# Tuning a minibinder against a Bacillota resolvase

The target is a resolvase from Bacillota bacteria, or possibly one domain of it. The site of interest spans strands, loops and helices, with a mix of aromatic, aliphatic and charged side chains.

Target sequence: MEKDKLAELLSKDLIMGYVYGYDGGRQVYYFEKSPSNIANFIMLHKENADEMILTDTLDRLVLNTFGEFINRCPDQELMQEILKDLVPMQMGEKEPVSIPVASEEEVQSHWDEEERKEMEVELRMQ

The starting minibinder, 91 residues long: MELELVKGGRENRVRFKALIPREEIPEDIIEAVLKNAQKFIEVEDENVLAWILPNGKKKFKIGIIILNVEDVDEAEERAEEVLEEVVEKLR

Predicted complex (target, then binder):
């Protein structure tokens, strides 16, 4: 992802999407919290994921899945909004679309760079 | 309707799936699934989770997870029993 698009993404209300593979592998993706993004994320990863866990950036549960099956989603209003896209996709009436995501590595590199810039400013202010 | 192993899972659990034609499911259950995208199916076994969700226009997918598995063949036998119970509950 380009640096300016990454910075814009990371300014949003974010989901951390944990995708647990059948081989025990784990991948983490950051994306903007929206019902549409959540529905597309679930459908795009359903074949590769044994389980998905979606949290906010404070690791509070938004929802979890077994493949494309939503096991828990405490926010019932959000659940209903997600289903507006998810059901048509499950029925084959709507195709999932790619969503903007950042990898855990991209996000960590961005935060490390921001920290380095802040240290440079502090040193100059001495 | 055939039970399929999805893949040996992590943490000693195994997941199975089966497809069931729409015409074998009561309309009120179809309506509930389409409204909510999915529905848990209650099974009296703490080591079992089961659900149903749409799979295209003509079929539904039954998902089954067997927990605390030491032997996949035993889990498959248990899942076959669970599938029979689930189908009976869908009548």
């Amino acid at each position: 992802m380009e640096k300016d698009k990454l910075a814009e993404l990371l300014s949003k209300d974010l989901i951390m999407g944990y995708v647990y593979g059948y081989d025990g592998g784990r991948q983490v993706y950051y994306f903007e919290k929206s019902p549409s993004n959540i529905a597309n994320f679930i459908m795009l990863h359903k074949e590769n994921a044994d389980e998905m866990i979606l949290t906010d950036t404070l690791d509070r549960l938004v929802l979890n899945t077994f493949g494309e099956f939503i096991n828990r989603c405490p926010d019932q209003e959000l659940m209903q909004e997600i289903l507006k896209d998810l059901v048509p996709m499950q029925m084959g009436e709507k195709e999932p679309v790619s969503i903007p995501v950042a990898s855990e590595e991209e996000v960590q590199s961005h935060w490390d760079e921001e920290e380095r810039k802040e240290m440079e400013v502090e040193l100059r202010m001495q | 309707m055939e039970l399929e192993l999805v893949k040996g899972g992590r943490e000693n659990r195994v997941r199975f799936k089966a497809l069931i034609p729409r015409e074998e499911i009561p309309e009120d259950i179809i309506e509930a699934v389409l409204k909510n995208a999915q529905k848990f199916i209650e099974v009296e076994d703490e080591n079992v989770l089961a659900w149903i969700l749409p799979n295209g226009k003509k079929k539904f997918k039954i998902g089954i997870i067997i927990l605390n598995v030491e032997d996949v063949d035993e889990a498959e036998e248990r899942a076959e029993e669970v599938l029979e119970e689930v189908v009976e509950k869908l009548r």

Each variant is built on and compared with the best design so far, called the parent. All structures and outcomes here are computed rather than measured, so experiments could tell a different story.

## 1. p.Asn36Met

How would binding shift if the binder took on p.Asn36Met? It would probably stay about the same.

Asn36, in the binder's first helix, only grazes target Gln80 and Leu83. Methionine also just brushes Leu83, so the greasier side chain seems to find little to grip. The parent stays.

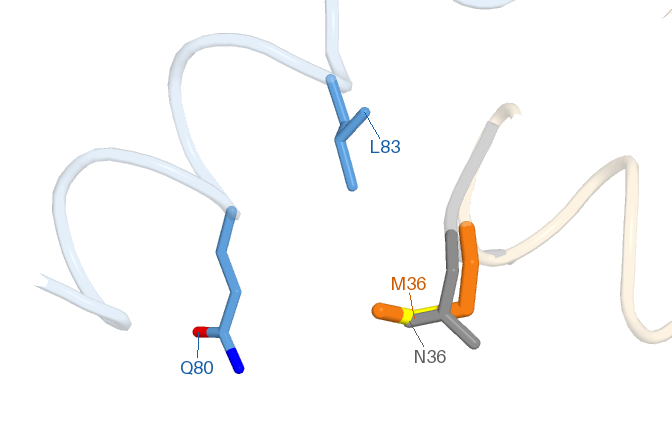
p.Asn36Met near target Gln80 and Leu83, with the old side chain gray, the new one orange and target residues blue. Each close-up shows one of several predicted models, with close polar atoms joined by dashes; the text counts only contacts that most of the models share.

## 2. p.Leu49Val + p.Pro54Tyr + p.Lys57Ser

If the parent acquires p.Leu49Val + p.Pro54Tyr + p.Lys57Ser, which way does binding move? Sharply downward, most likely.

In the parent, Pro54 rests against target Gln90 and Met91, while Leu49 skims target Phe66 and Lys57 skims target Met91 and Glu93. The variant cannot be placed reliably on the target, so contacts cannot show which mutation does the damage.

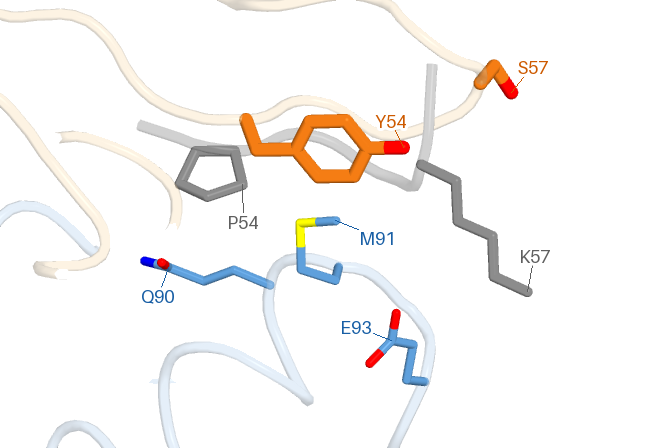
p.Pro54Tyr + p.Lys57Ser beside target Gln90, Met91 and Glu93.

## 3. p.Ile65Met

Does p.Ile65Met give stronger binding than the parent's? Yes, stronger binding is predicted, and this variant becomes the parent.

Both side chains lie against target Phe66 from the binder's fourth strand. Unbranched, flexible methionine may fit the ring more comfortably. Elsewhere, binder Lys57 gains a backbone-to-backbone hydrogen bond with target Met91.

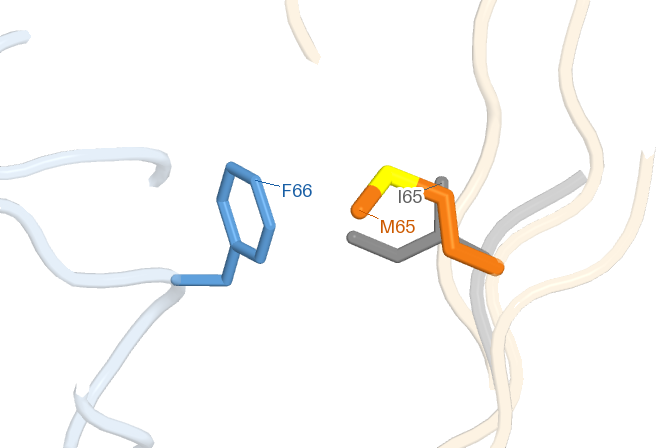
p.Ile65Met beside target Phe66.

## 4. p.Gln38Phe + p.Trp51Gly

What would p.Gln38Phe + p.Trp51Gly do to binding? It would likely weaken it greatly.

Binder Gln38 contacts target Phe69 and Ile70 and hydrogen-bonds to the Ile70 backbone, while binder Trp51 covers target Phe66 and Phe69. Phenylalanine cannot make that bond, and glycine may loosen the third strand. With no trustworthy model of this complex, both explanations are conjecture.

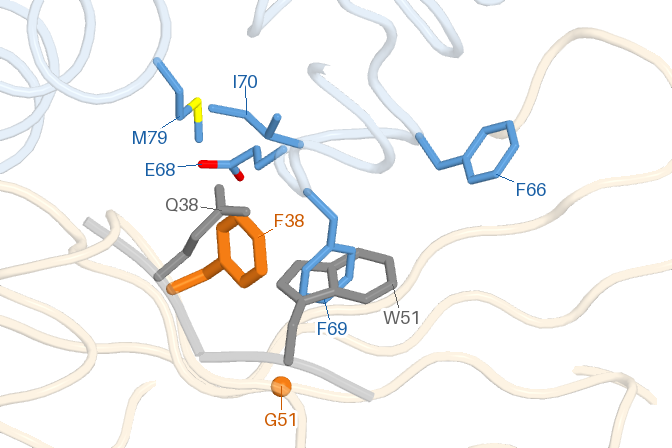
p.Gln38Phe + p.Trp51Gly with target Phe66, Glu68, Phe69, Ile70 and Met79.

## 5. p.Arg15Val + p.Asn36Tyr + p.Met65Leu

Suppose the parent picks up p.Arg15Val + p.Asn36Tyr + p.Met65Leu: where does binding go? Far down, the prediction says.

From the binder's second strand, Arg15 forms a salt bridge with target Asp50, hydrogen-bonds to Tyr22 and the Ala49 backbone, and leans on Phe66. Valine keeps none of this. Binder Tyr36 and Leu65 make much the same contacts as before, so position 15 is the likeliest cause, though it is not tested alone.

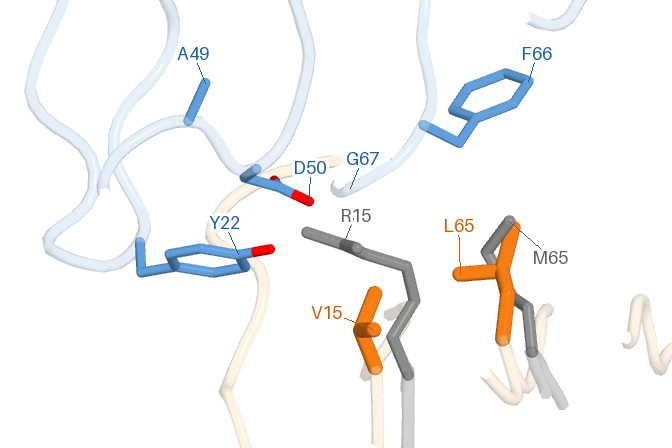
p.Arg15Val + p.Met65Leu with target Tyr22, Ala49, Asp50, Phe66 and Gly67.

## 6. p.Gln38Phe + p.Phe40Tyr + p.Trp51Gly

Does p.Gln38Phe + p.Phe40Tyr + p.Trp51Gly strengthen binding? No, predicted binding is much weaker.

Binder loop residues Phe38 and Tyr40 still meet target Phe69, but the hydrogen bond to target Ile70 is gone, and binder Gly51 hardly reaches Phe69. The missing bond and a floppier strand could both contribute.

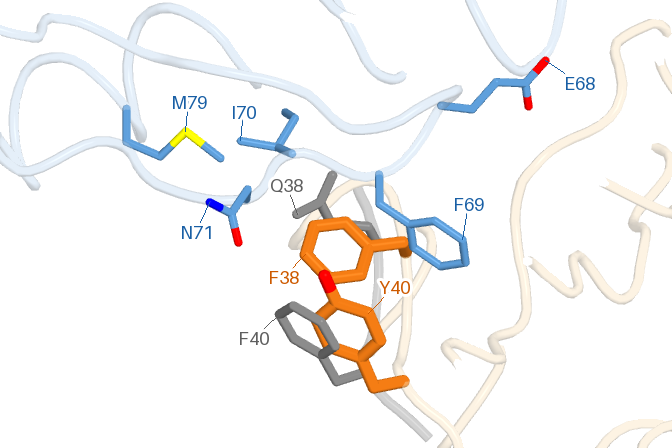
p.Gln38Phe + p.Phe40Tyr with target Glu68, Phe69, Ile70, Asn71 and Met79.

## 7. p.Arg15Asn + p.Leu34Val + p.Pro54Leu

How would binding respond to p.Arg15Asn + p.Leu34Val + p.Pro54Leu? It would probably hold level, so the parent stays.

Binder Asn15 gives up the salt bridge but hydrogen-bonds to target Asp50 and sits against Tyr22. Binder Val34 lets go of target Met91, while Leu54 reaches target Val87 as well as Gln90 and Met91. The gains and losses may cancel.

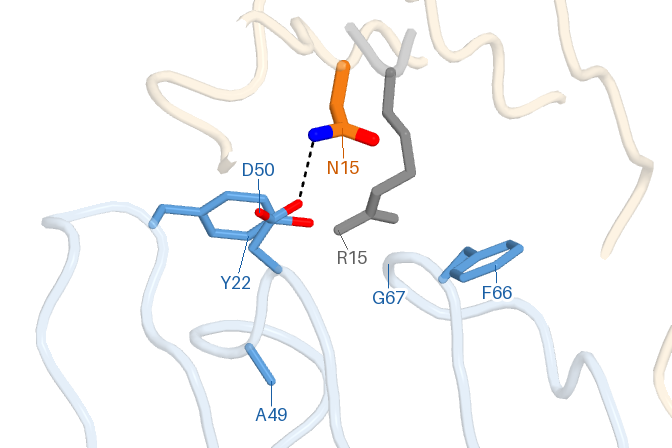
p.Arg15Asn with target Tyr22, Ala49, Asp50, Phe66 and Gly67.

## 8. p.Arg15Ser + p.Leu34Met + p.Asn36Val

With p.Arg15Ser + p.Leu34Met + p.Asn36Val in the parent, which direction would binding take? Downward, most likely.

Binder Ser15 hydrogen-bonds to target Asp50 but, unlike arginine or asparagine, misses Tyr22. Binder Met34 and Val36 largely preserve the earlier contacts. This suggests that position 15 does better when it reaches both target residues.

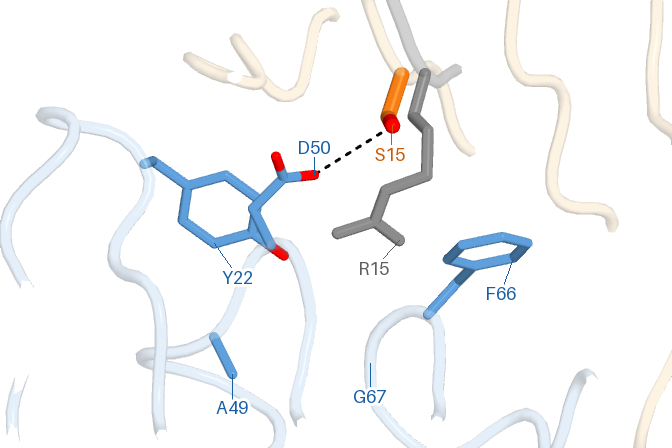
p.Arg15Ser with target Tyr22, Ala49, Asp50, Phe66 and Gly67.

## 9. p.Leu34Gln + p.Gln38Ser + p.Leu53Pro

Does p.Leu34Gln + p.Gln38Ser + p.Leu53Pro improve on the parent? No, binding is expected to fall steeply.

The parent's Leu34 touches target Met91, its Gln38 bonds to target Ile70, and its Leu53 lies over target Glu68 and Phe69. No dependable bound arrangement emerges for the variant. Proline may disrupt the third strand, and serine may be too short to replace glutamine.

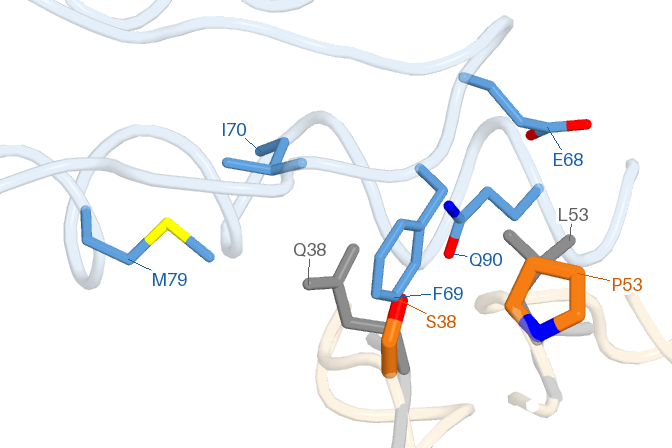
p.Gln38Ser + p.Leu53Pro, laid onto the parent's pose, with target Glu68, Phe69, Ile70, Met79 and Gln90.

## 10. p.Arg15Lys

How would binding change with p.Arg15Lys? Probably very little, and the parent is kept.

Lysine preserves the salt bridge to target Asp50 and lies against target Tyr22. Another long, positive side chain apparently does arginine's job about equally well.

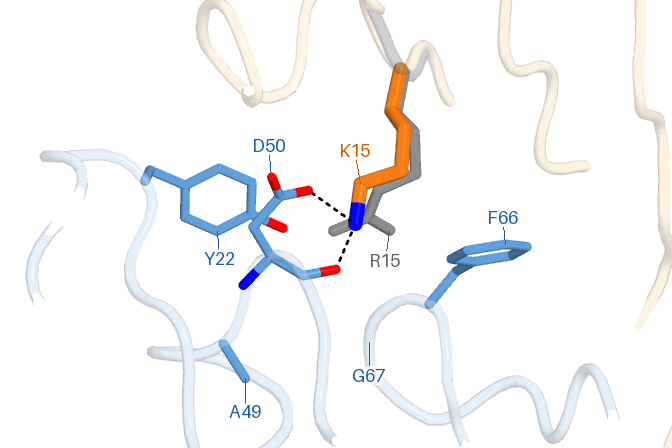
p.Arg15Lys with target Tyr22, Ala49, Asp50, Phe66 and Gly67.

## 11. p.Trp51Ala + p.Leu53Ser

If the parent acquires p.Trp51Ala + p.Leu53Ser, which way does binding move? Upward, most likely, and both mutations carry forward.

Binder Ala51 loses target Phe66 but keeps Phe69, and binder Ser53 hydrogen-bonds to target Glu68. Among other shifts, binder Leu49 meets Phe66, and the binder's Ala37 backbone bonds to target Gln90.

Tryptophan's bulk is evidently dispensable here. Smaller side chains may let the surfaces settle together, with alanine supporting the strand better than glycine would. Neither mutation can be credited alone.

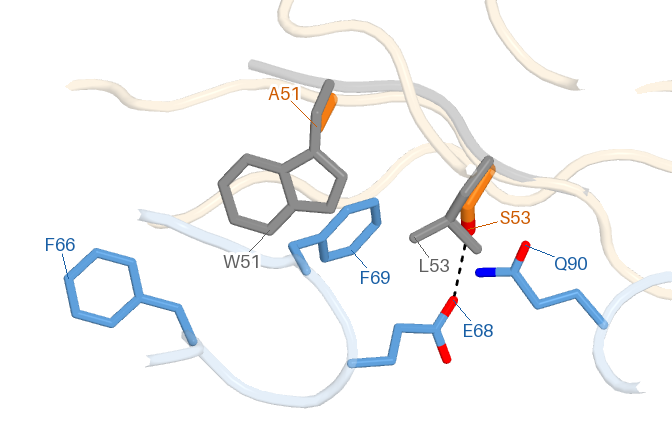
p.Trp51Ala + p.Leu53Ser with target Phe66, Glu68, Phe69 and Gln90.

## 12. p.Leu5His + p.Gly8Val + p.Arg15His

Does p.Leu5His + p.Gly8Val + p.Arg15His tighten binding? Yes, modelled binding strengthens, making this the new parent.

Binder His15 rests on target Tyr22 and hydrogen-bonds to Asp50, without arginine's salt bridge. In the binder's first strand, His5 makes no lasting contact and Val8 only grazes Tyr22, but Lys7 gains a hydrogen bond to the target's Glu47 backbone. Binder Ser53 loses its bond to target Glu68. Compact histidine may help the first strand settle, though all three mutations arrive together.

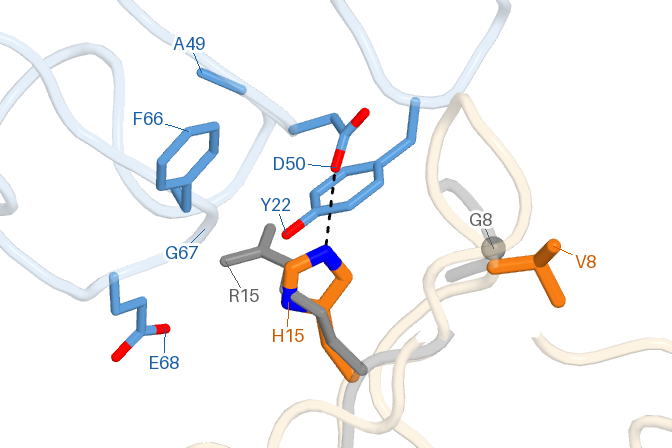
p.Gly8Val + p.Arg15His with target Tyr22, Ala49, Asp50, Phe66, Gly67 and Glu68.

## 13. p.Lys58Glu

How would binding shift if the binder took on p.Lys58Glu? It would probably not shift, so the parent stays.

Neither side chain at this loop position holds a contact with the target, which likely explains why reversing the charge matters so little.

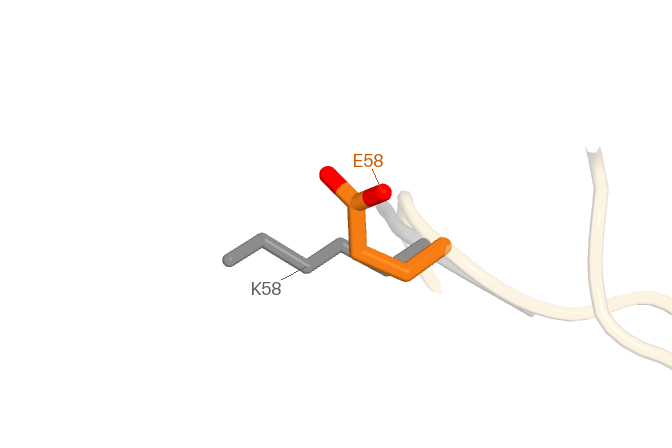
p.Lys58Glu, with no target residue close enough to draw.

## 14. p.Val8Phe + p.Asn36Ile + p.Asn55Gln

Suppose the parent takes on p.Val8Phe + p.Asn36Ile + p.Asn55Gln: where does binding head? Steeply down, most likely.

Binder Ile36 now nestles against target Leu83, while binder Phe8 and Gln55 remain marginal. Elsewhere, binder Arg13 and Leu49 lose target Phe66 and Phe69 respectively, and binder Ala37 loses its bond to target Gln90. New packing at the edge may come at the expense of the central fit.

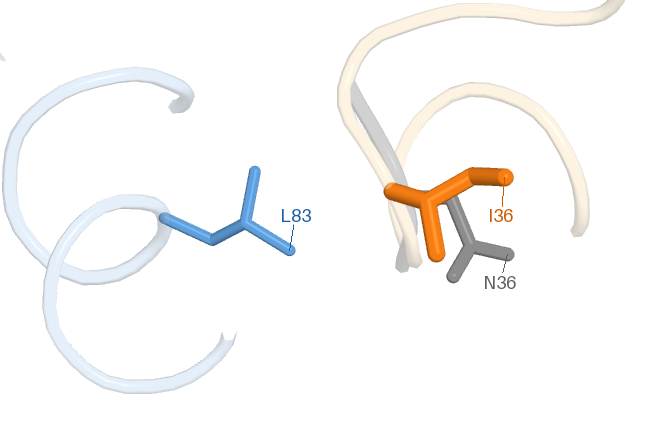
p.Asn36Ile beside target Leu83.

## 15. p.Leu34Pro + p.Lys35Thr + p.Lys57Met

Does p.Leu34Pro + p.Lys35Thr + p.Lys57Met bring stronger binding? No, computed binding weakens.

Binder Pro34 trades target Met91 for Val87, and binder Gln38 no longer presses against target Ile70. A new backbone hydrogen bond from binder Thr35 to target Gln80 does not compensate, nor does contact between binder Met57 and target Gly92. Proline may also distort the first helix.

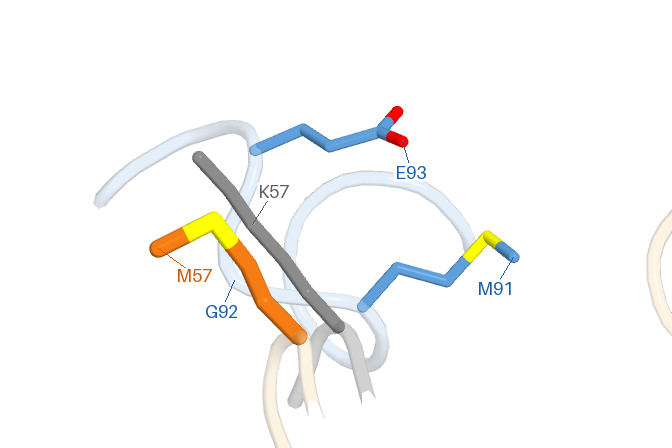
p.Lys57Met with target Met91, Gly92 and Glu93.

## 16. p.Gln38Ile + p.Phe40Trp

What would happen to binding with p.Gln38Ile + p.Phe40Trp? It would likely become far weaker.

Both new side chains touch target Phe69, but isoleucine cannot reproduce glutamine's hydrogen bond to the target's Ile70 backbone. Binder Arg13, Ala37 and Leu49 also lose the same contacts as in variant 14. The missing bond, crowding by tryptophan, or both may be responsible.

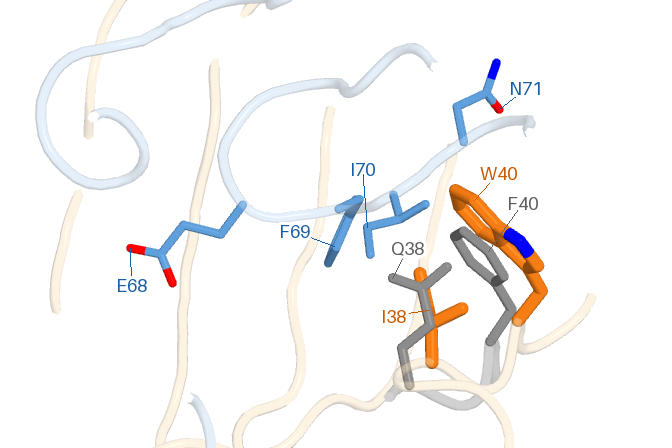
p.Gln38Ile + p.Phe40Trp with target Glu68, Phe69, Ile70 and Asn71.

## 17. p.His15Arg

If the parent acquires p.His15Arg, which direction does binding take? Downward, most likely.

Arginine restores the salt bridge with target Asp50 and the hydrogen bond to Tyr22. However, binder Lys7 loses target Glu47, and binder Arg13 loses target Phe66. This single reversal shows that histidine is favored in this parent, perhaps because it better accommodates its neighbors.

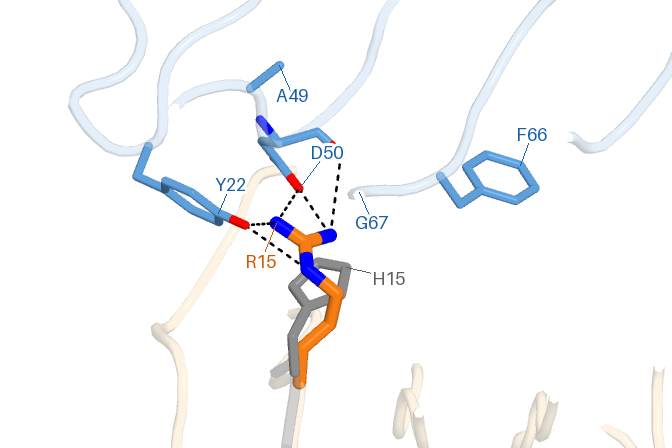
p.His15Arg with target Tyr22, Ala49, Asp50, Phe66 and Gly67.

## 18. p.Val8Gly + p.His15Phe

Does p.Val8Gly + p.His15Phe outdo the parent? No, weaker binding is predicted.

Binder Phe15 leaves target Tyr22 and Asp50 for Gly67 and Phe69, and binder Lys7 loses target Tyr22 and Glu47. Binder Gly8, like valine, only brushes Tyr22. A ring without hydrogen-bonding atoms seems a poor substitute for histidine, though glycine could also loosen the first strand.

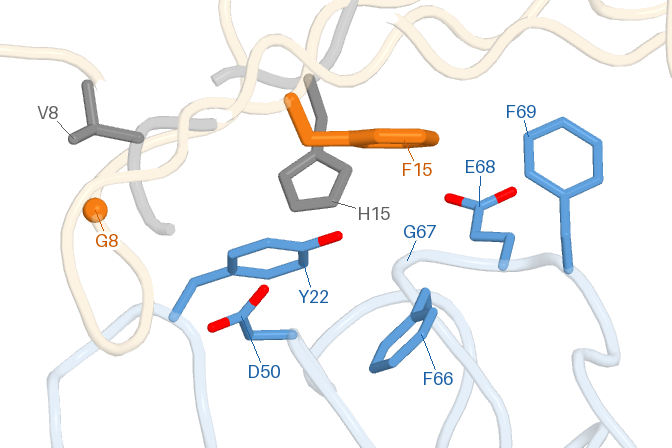
p.Val8Gly + p.His15Phe with target Tyr22, Asp50, Phe66, Gly67, Glu68 and Phe69.

## 19. p.Val8Ile + p.Gly56Leu + p.Gly63Ala

How would binding respond to p.Val8Ile + p.Gly56Leu + p.Gly63Ala? It would likely weaken.

Binder Ile8 stays peripheral, Leu56 keeps its backbone bond with target Gln90, and Ala63 adds packing against target Glu68 and Phe69. Binder Ala37, however, loses its bond to Gln90. The contacts explain this result only partly; the loop may prefer glycine's flexibility at position 56.

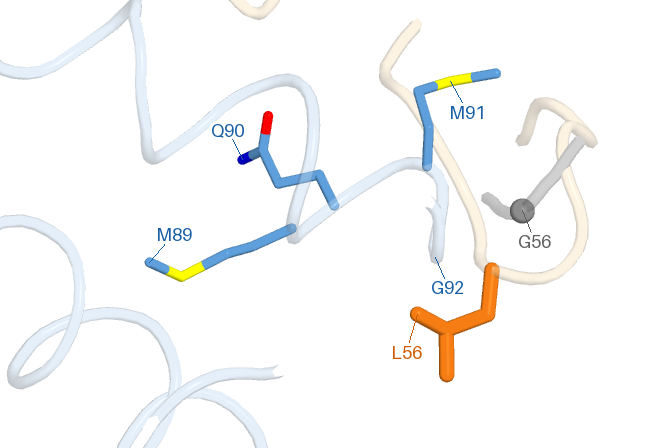
p.Gly56Leu with target Met89, Gln90, Met91 and Gly92.

## The final design

The best design is variant 12, predicted to bind far better than the start. It carries p.Leu5His + p.Gly8Val + p.Arg15His + p.Trp51Ala + p.Leu53Ser + p.Ile65Met, and its interface is modelled with confidence.

Final sequence: MELEHVKVGRENRVHFKALIPREEIPEDIIEAVLKNAQKFIEVEDENVLAAISPNGKKKFKIGIMILNVEDVDEAEERAEEVLEEVVEKLR

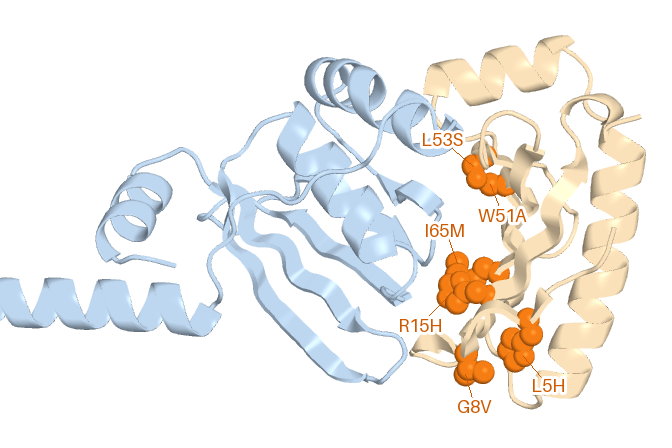
The whole final complex, with the target pale blue, the binder pale orange and side chains that differ from the start as orange spheres.

## What this target wants

Around target Tyr22, Asp50 and Glu51, the predictions favor polar partners. Binder position 15 does best with histidine, which touches Tyr22 and hydrogen-bonds to Asp50, while binder Arg10 and Arg13 supply salt bridges.

Over target Phe66 and Phe69, they favor hydrophobic cover from binder Met65, Phe40 and Leu49, together with the small pair Ala51 and Ser53. Nearby, binder Lys61 pairs with target Glu68, and binder Gln38 bonds to the target's Ile70 backbone. Every variant replacing that glutamine fares far worse, although each also carries other mutations.

At target Gln90 and Met91, the favored design uses packing from binder Leu34 and Pro54, plus backbone hydrogen bonds from binder Ala37, Gly56 and Lys57.

Mostly on the evidence of combined mutations, the predictions argue against nonpolar side chains at binder positions 15 and 38, glycine at 51, and proline at 34 or 53. They also show no reward for a greasier side chain at position 36, on the edge of the site.